Redesigning a nanobody against a bacterial DUF4019 protein

The target was a bacterial protein containing a DUF4019 domain. The site lay mostly across its beta strands, where aromatic and aliphatic side chains mixed with asparagines, bordered by a short loop and a helix bearing charged residues.

Target sequence: MLIAGMFVLAGCSAGKDLPLAEQGVTDFHKKLDAGQFDALYAAAGDDLKRSATAATWDQLLAAVHRKLGAFKSGSSAGWNDNFTPSGHFLYLNYASDYERGKAQENFAFRITGGKALLVGYHVNSDALILN

Starting nanobody: QVQLVESGGGSVQPGGSLRLSCVVSGYTSSIFAVGWFRQVPGKGLEWVSGIIVIFGLTYYADSVKGRFTISQDNAKNTVYLQMNSLKPEDTAMYYCAATSRYSLDEDDMDYWGKGTQVTVSS

Structure prediction before any mutation:
Amino acid sequence: MLIAGMFVLAGCSAGKDLPLAEQGVTDFHKKLDAGQFDALYAAAGDDLKRSATAATWDQLLAAVHRKLGAFKSGSSAGWNDNFTPSGHFLYLNYASDYERGKAQENFAFRITGGKALLVGYHVNSDALILN
Amino acid sequence: QVQLVESGGGSVQPGGSLRLSCVVSGYTSSIFAVGWFRQVPGKGLEWVSGIIVIFGLTYYADSVKGRFTISQDNAKNTVYLQMNSLKPEDTAMYYCAATSRYSLDEDDMDYWGKGTQVTVSS
Repeated sequence: MLIAGMFVLAGCSAGKDLPLAEQGVTDFHKKLDAGQFDALYAAAGDDLKRSATAATWDQLLAAVHRKLGAFKSGSSAGWNDNFTPSGHFLYLNYASDYERGKAQENFAFRITGGKALLVGYHVNSDALILN
Repeated sequence: QVQLVESGGGSVQPGGSLRLSCVVSGYTSSIFAVGWFRQVPGKGLEWVSGIIVIFGLTYYADSVKGRFTISQDNAKNTVYLQMNSLKPEDTAMYYCAATSRYSLDEDDMDYWGKGTQVTVSS
């Protein structure tokens, strides 16, 4: 299952889960652009709240918002739907374009009760270093 | 190539503690996750714990929750498993495994260590 997930298209075991997570990514970028970092944190899954404080979350997203500017567009560069003893997760890798640079963004969502809760976010971009 | 070397195994009495280390070397920048697995002779592998290194997320099998803690030290390219309140049923060969895939599943692990023995007996 999971080996196929590295290269699996949306039509396999992630038929309903991938759209939920993709909507979560859309919501993330909307709130990031609006500066609504606290709303993202409040809605996040407990996993994220255990791994980051609200303050460190705000610092990260404020830096992304300031240094990269507004989100322009992005596309999934890959995804994996993963069932583990700790839960059901969907991981997404996005190739994103922002006003001031390109970014690789990694999202992790916990799939529970028909919802995708953001539990991890990682970003890599030269603009975060140079700007 | 990525290589994994476990250490820290040994013999301990019930209620005791051990700290396992998994040193990851080679091309480590692509590693997504590291997991600990264990095997009792004659039985299949059992997943124990995992860490998703890029997010810092940690997860545990129900049988070890509250007793074991997985952690990482990125400066040393090392993942640790602190094992407290050890029980005879924790006796096993412990393996660390790593993957560059977005997965914690045993079947998606790309690299495996040779294992370190943990023995819990009176």

All structures and binding outcomes here were computational predictions, and none was measured. Numbering runs sequentially along each chain and follows no antibody scheme.

In the starting model, CDR2 laid Phe55 against target Tyr91, Asn106, Phe107, Ala108, Gly120, Tyr121 and His122. In the same loop, Ile52 touched target Tyr91, Ile54 met target Asn106, Leu57 rested on target Asp47 and Val119, and Tyr59 reached target Asp47, Ser86 and Phe89. Phe32 of CDR1 and Tyr102 of CDR3 also leaned on target Tyr91, while CDR3 Leu104 and framework Trp47 covered target Thr84 and Pro85, respectively. Each variant was made from, and compared with, the best design up to that point, called the parent.

The first variant, R101E in CDR3, underperformed the parent by a wide margin in silico. Binder Arg101 had no stable target contact, yet with glutamate the nanobody could not be placed reliably. The charge reversal may have disturbed the loop, but the contacts did not explain the loss.

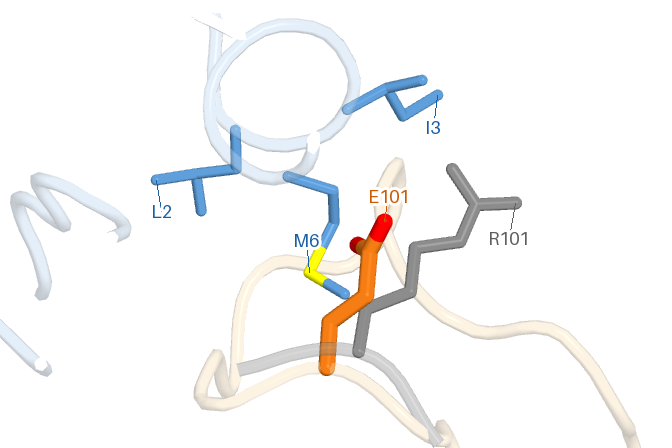
R101E laid onto the parent's pose, with the old side chain in gray, the new one in orange, and target Leu2, Ile3 and Met6 in blue. Throughout, dashed lines are the polar contacts of just the one model drawn; a bond that most other predictions lack is treated as absent in the text.

Combining F55Y in CDR2 with D108I in CDR3 gave a variant that greatly underperformed in silico. Binder Phe55 had covered the patch around target Ala108 and Gly120, whereas Asp108 had no lasting partner, and the variant had no dependable pose. An added hydroxyl could be costly to bury in that patch, although neither edit was tested alone.

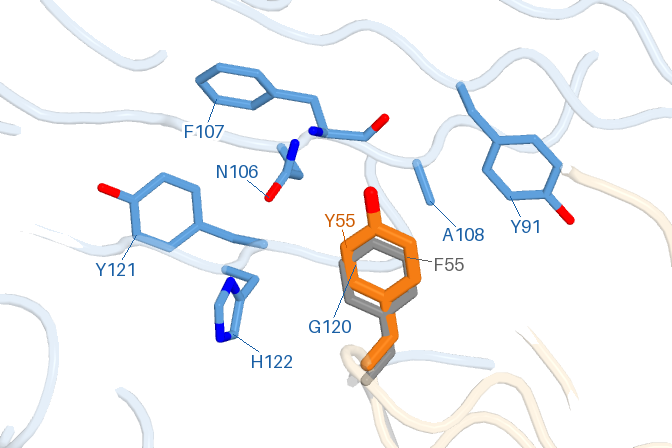
F55Y among target Tyr91, Asn106, Phe107, Ala108, Gly120, Tyr121 and His122.

With D107N in CDR3, the variant roughly matched the parent in silico and was not kept. Neither the acid nor the amide engaged the target consistently, so this charge seemed to matter little.

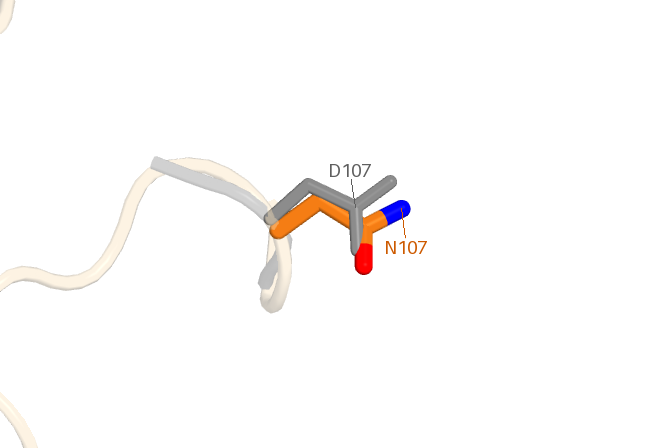
D107N with the old binder laid onto the new pose and no target residue near enough to draw.

The CDR3 edit D105W underperformed in silico. Binder Asp105 had made no persistent contact, and tryptophan left the binding mode uncertain. The large ring may have been hard to accommodate there.

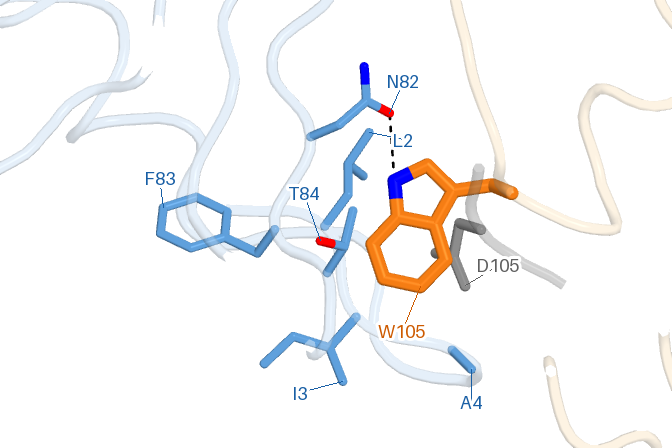
D105W near target Leu2, Ile3, Ala4, Asn82, Phe83 and Thr84.

D108Y, also in CDR3, came out about level with the parent in silico. Like the aspartate, the tyrosine found no regular partner. Binder Tyr102 gained a hydrogen bond to target Asn93 without evident benefit, and the starting design remained the parent.

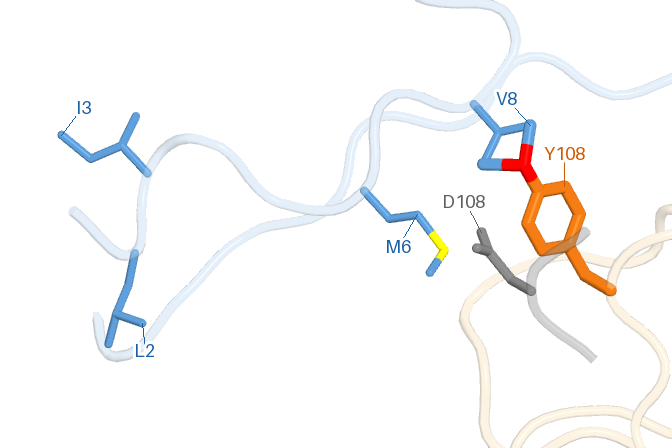
D108Y with target Leu2, Ile3, Met6 and Val8.

Y59E in CDR2 outperformed the parent in silico and was carried forward. The tyrosine had hydrogen-bonded to target Asp47 and lain against Ser86 and Phe89. In a shifted pose, glutamate settled against target Thr84 and Ser86, bonding to both side chains and to the Ser86 backbone. Hydroxyls and a backbone amide are good donors for a carboxylate, which probably helped. Binder Leu57 also reached target Phe89, and binder Tyr102 bonded to target Asn93.

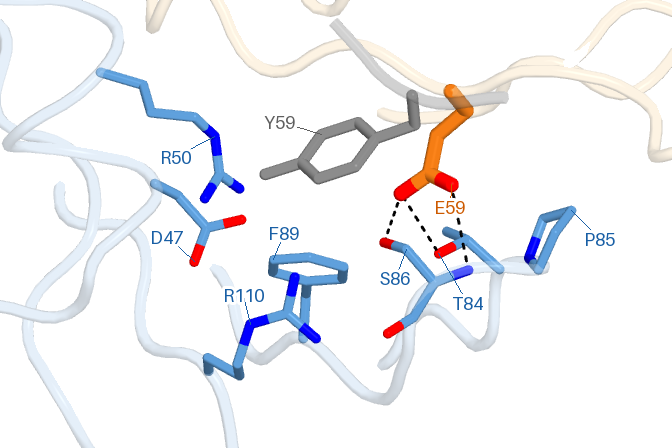
Y59E among target Asp47, Arg50, Thr84, Ser86, Phe89 and Arg110.

On this new parent, D105N in CDR3 underperformed in silico. Where aspartate had held no stable contact, asparagine only grazed Ala4, Gly5 and Phe7 near the target's N terminus. Such faint contacts offered no clear reason for the drop.

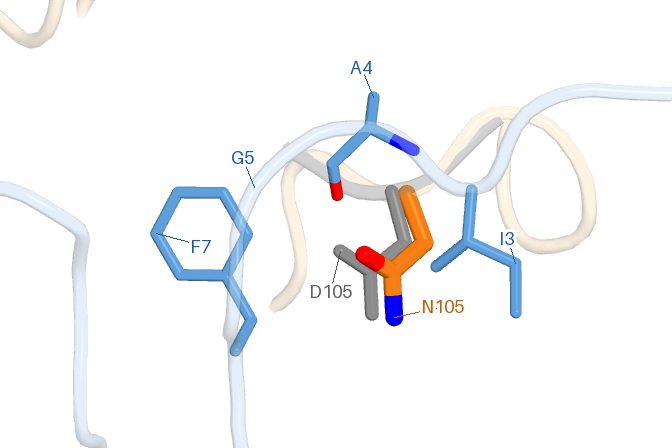
D105N with the old binder laid onto the new pose, near target Ile3, Ala4, Gly5 and Phe7.

The variant carrying Y102E in CDR3 outperformed in silico and became the parent, now with glutamate at both 59 and 102. The new side chain preserved tyrosine's packing against target Asn80 and Tyr91 and its hydrogen bond to Asn93. The bond from this residue's backbone to target Asn82 disappeared, as did the contact between binder Leu57 and target Phe89. A carboxylate may suit this amide-rich surface better than a ring, though no added contact accounted for the gain.

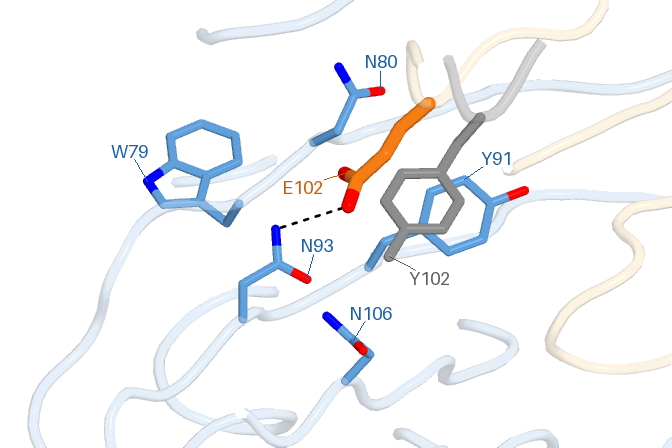
Y102E beside target Trp79, Asn80, Tyr91, Asn93 and Asn106.

Together, the CDR2 edits I54Q and E59R underperformed severely in silico. Binder Ile54 had rested on target Asn106 and His122, and Glu59 had bonded to target Thr84 and Ser86, but no convincing complex emerged after the change. Arginine cannot accept hydrogen bonds as glutamate does, and glutamine made a hydrophobic contact residue polar, so either edit could have been responsible.

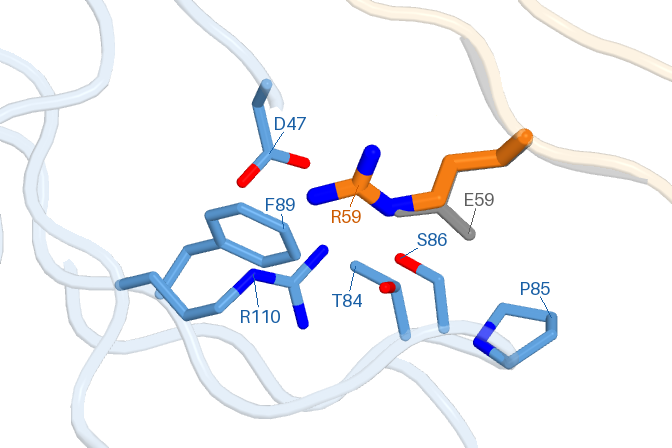
E59R laid onto the parent's pose, near target Asp47, Thr84, Ser86, Phe89 and Arg110.

I52R in CDR2 heavily underperformed the parent in silico. Isoleucine had sat against target Tyr91, and the arginine variant could not be positioned with confidence. A long, charged side chain was probably a poor fit for this compact hydrophobic contact.

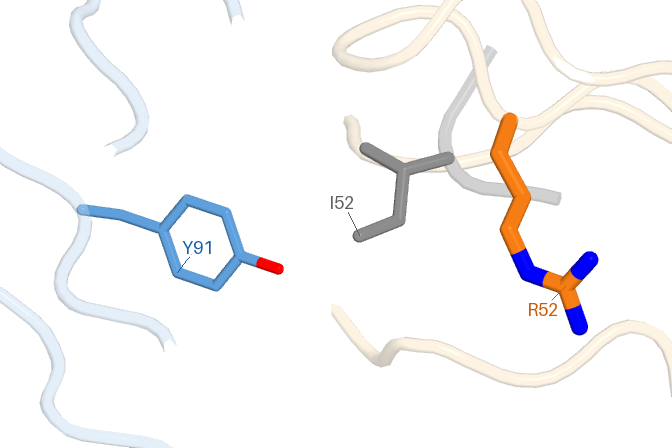
I52R next to target Tyr91.

At the same position, I52F also underperformed by a large margin in silico. Phenylalanine might have been expected to pair with target Tyr91, but it too gave no reliable pose. Taken with arginine, this suggested that binder position 52 depended on isoleucine's size and branched shape, and that hydrophobicity alone was insufficient.

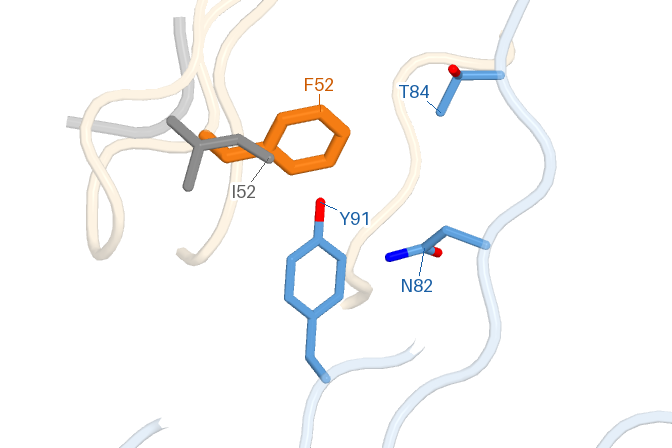
I52F with target Asn82, Thr84 and Tyr91.

A variant pairing L57I in CDR2 with D105E in CDR3 underperformed in silico. Binder residue 57 exchanged target Asp47 and Val119 for Phe89. Residue 105, which had merely brushed target Ile3, now lay against target Met6 and bonded to its backbone. The binder's Phe55 backbone gained a bond to target Ser51, while Glu59 lost its packing against target Ser86. The new contacts apparently did not repay those surrendered, but the two edits could not be separated.

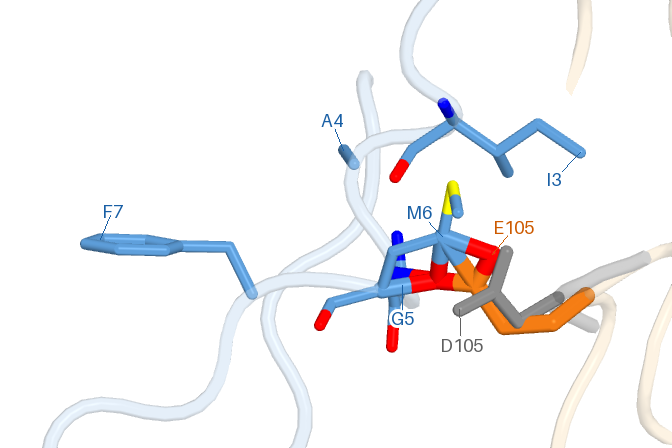
D105E alongside target Ile3, Ala4, Gly5, Met6 and Phe7.

When E102S and D105H were introduced together in CDR3, the variant underperformed in silico. Serine still touched target Asn80 and Tyr91 but lacked the hydrogen bond to Asn93, perhaps because it was too short. Histidine exchanged a glancing contact with target Ile3 for nothing durable, and binder Ile52 came off target Tyr91. Either edit may have contributed.

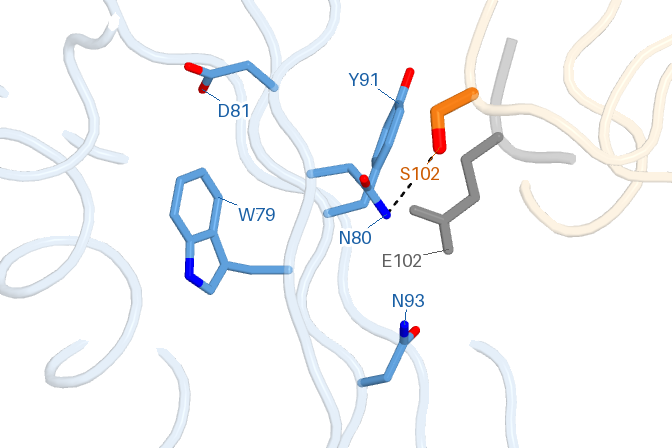
E102S near target Trp79, Asn80, Asp81, Tyr91 and Asn93.

E59M in CDR2, accompanied by D105F in CDR3, underperformed sharply in silico. Methionine lay against target Thr84, Ser86 and Phe89 without glutamate's hydrogen bonds, and Phe105 found no lasting partner. Binder Leu57 regained target Phe89, and the binder's Tyr60 backbone bonded to target Ser86. Losing the carboxylate was a plausible cause, though the second edit left that open.

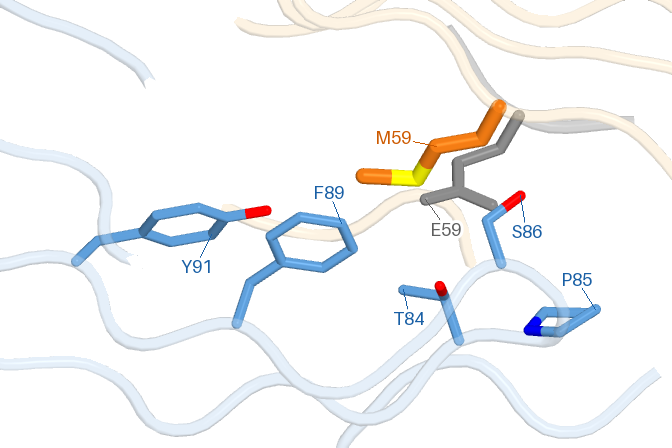
E59M against target Thr84, Pro85, Ser86, Phe89 and Tyr91.

The reversion E59Y greatly underperformed the parent in silico. The pose moved, and tyrosine recovered its bond to target Asp47 and its packing against Ser86 and Phe89, at the expense of the bonds to target Thr84 and Ser86. Glutamate was thus preferred here whether binder position 102 held tyrosine or glutamate.

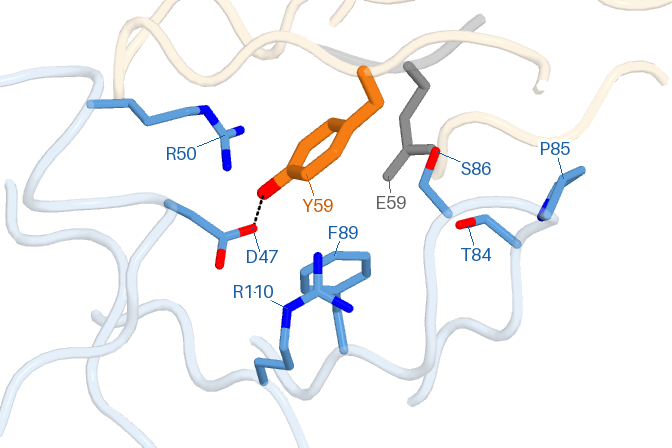
E59Y among target Asp47, Arg50, Thr84, Ser86, Phe89 and Arg110.

Another edit at that CDR2 position, E59N, underperformed drastically in silico. Glutamate's hold on target Thr84 and Ser86 gave way to a complex with no well-defined pose. Asparagine can form hydrogen bonds but is shorter and neutral, which suggested that reach, charge or both mattered.

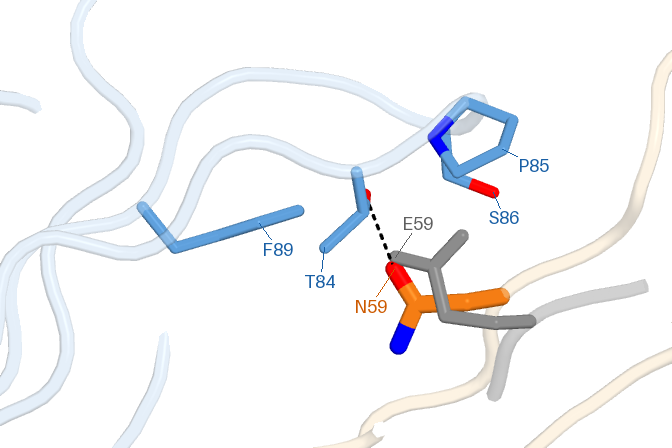
E59N beside target Thr84, Pro85, Ser86 and Phe89.

G56N in CDR2 together with D105N in CDR3 outperformed the parent in silico, and both edits were kept. Binder Gly56 had only skimmed target Ser51, whereas Asn56 hydrogen-bonded to its backbone. Binder residue 105 left its faint contact with target Ile3 and bonded to target Asn82 and the Phe83 backbone. The pose shifted, bringing binder Trp47 onto target Ser86 and the binder's Thr58 backbone into a bond with target Arg50. In exchange, binder Leu57 left target Asp47, and binder Glu59 lost target Thr84 and approached the like charge of Asp47. Since D105N alone had underperformed on an earlier parent, any benefit from it probably depended on Asn56, Glu102 or the new pose. Neither edit could take the credit alone.

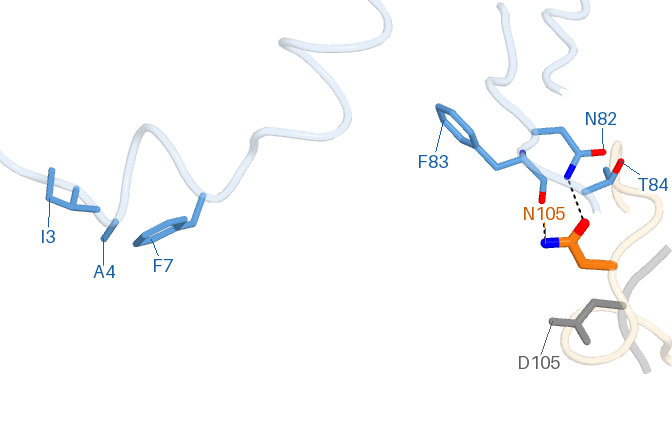
D105N with target Ile3, Ala4, Phe7, Asn82, Phe83 and Thr84.

N105W in CDR3 underperformed that parent by a wide margin in silico. Tryptophan kept a bond to the target's Phe83 backbone and spread over Phe83, Thr84 and Pro85, but lost the bond to Asn82. Across the interface, binder Trp47 left target Ser86, Leu57 traded target Val119 for Asp47, and Glu59 lost a salt bridge to target Arg50. The bulky ring seemed to gain local packing by unsettling contacts elsewhere.

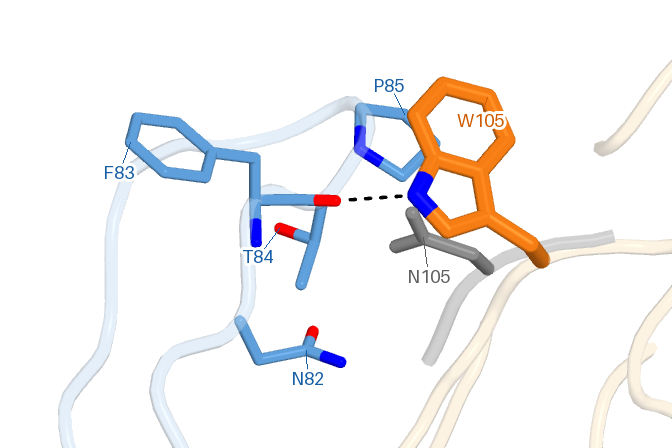
N105W against target Asn82, Phe83, Thr84 and Pro85.

The best design overall carried G56N, Y59E, Y102E and D105N. It far outperformed the starting nanobody in silico, and its interface was predicted with confidence.

Final nanobody: QVQLVESGGGSVQPGGSLRLSCVVSGYTSSIFAVGWFRQVPGKGLEWVSGIIVIFNLTEYADSVKGRFTISQDNAKNTVYLQMNSLKPEDTAMYYCAATSRESLNEDDMDYWGKGTQVTVSS

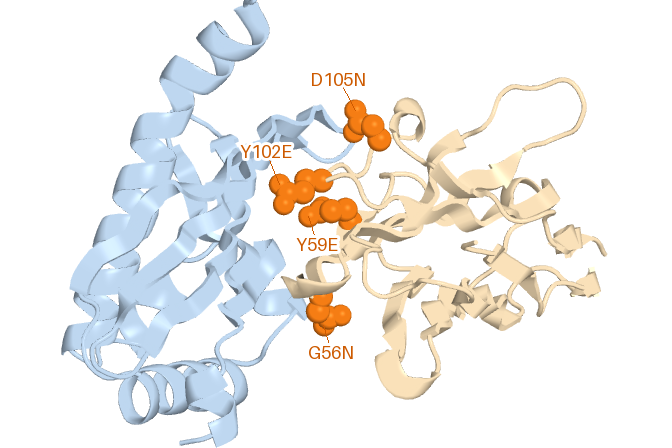
The whole final complex, with the target in pale blue, the binder in pale orange and the side chains changed from the start as orange spheres.

For this target, the predictions favored a retained hydrophobic center surrounded by well-placed polar groups. In that center, binder Phe55 covered the patch around target Ala108 and Gly120, Phe32 and Ile52 met target Tyr91, Ile54 met target Asn106 and His122, and Leu57 met target Val119. Binder Trp47 and Leu104 covered the target's stretch from Thr84 to Ser86. Only Ile52 among these was edited alone, so the case for the others rested on contacts or paired edits.

The clearest polar preference was for glutamate at binder position 59, which in the final model bonded to target Ser86 and formed salt bridges with Arg50 and Arg110, despite nearby Asp47. Glutamate was also favored at binder position 102, reaching target Asn80 and Asn93. Asparagines at binder positions 56 and 105 were favored as a pair, each bonding to the target's backbone, with Asn105 joining binder Ser103 and the Leu104 backbone around target Asn82.

The predictions argued against larger side chains at binder position 52, replacing Glu59, placing tryptophan at 105, and reversing the charge of Arg101, even though that arginine had no stable target contact. Along the polar rim of this site, they generally favored acids and amides that could reach a hydrogen-bonding partner over added aromatic bulk.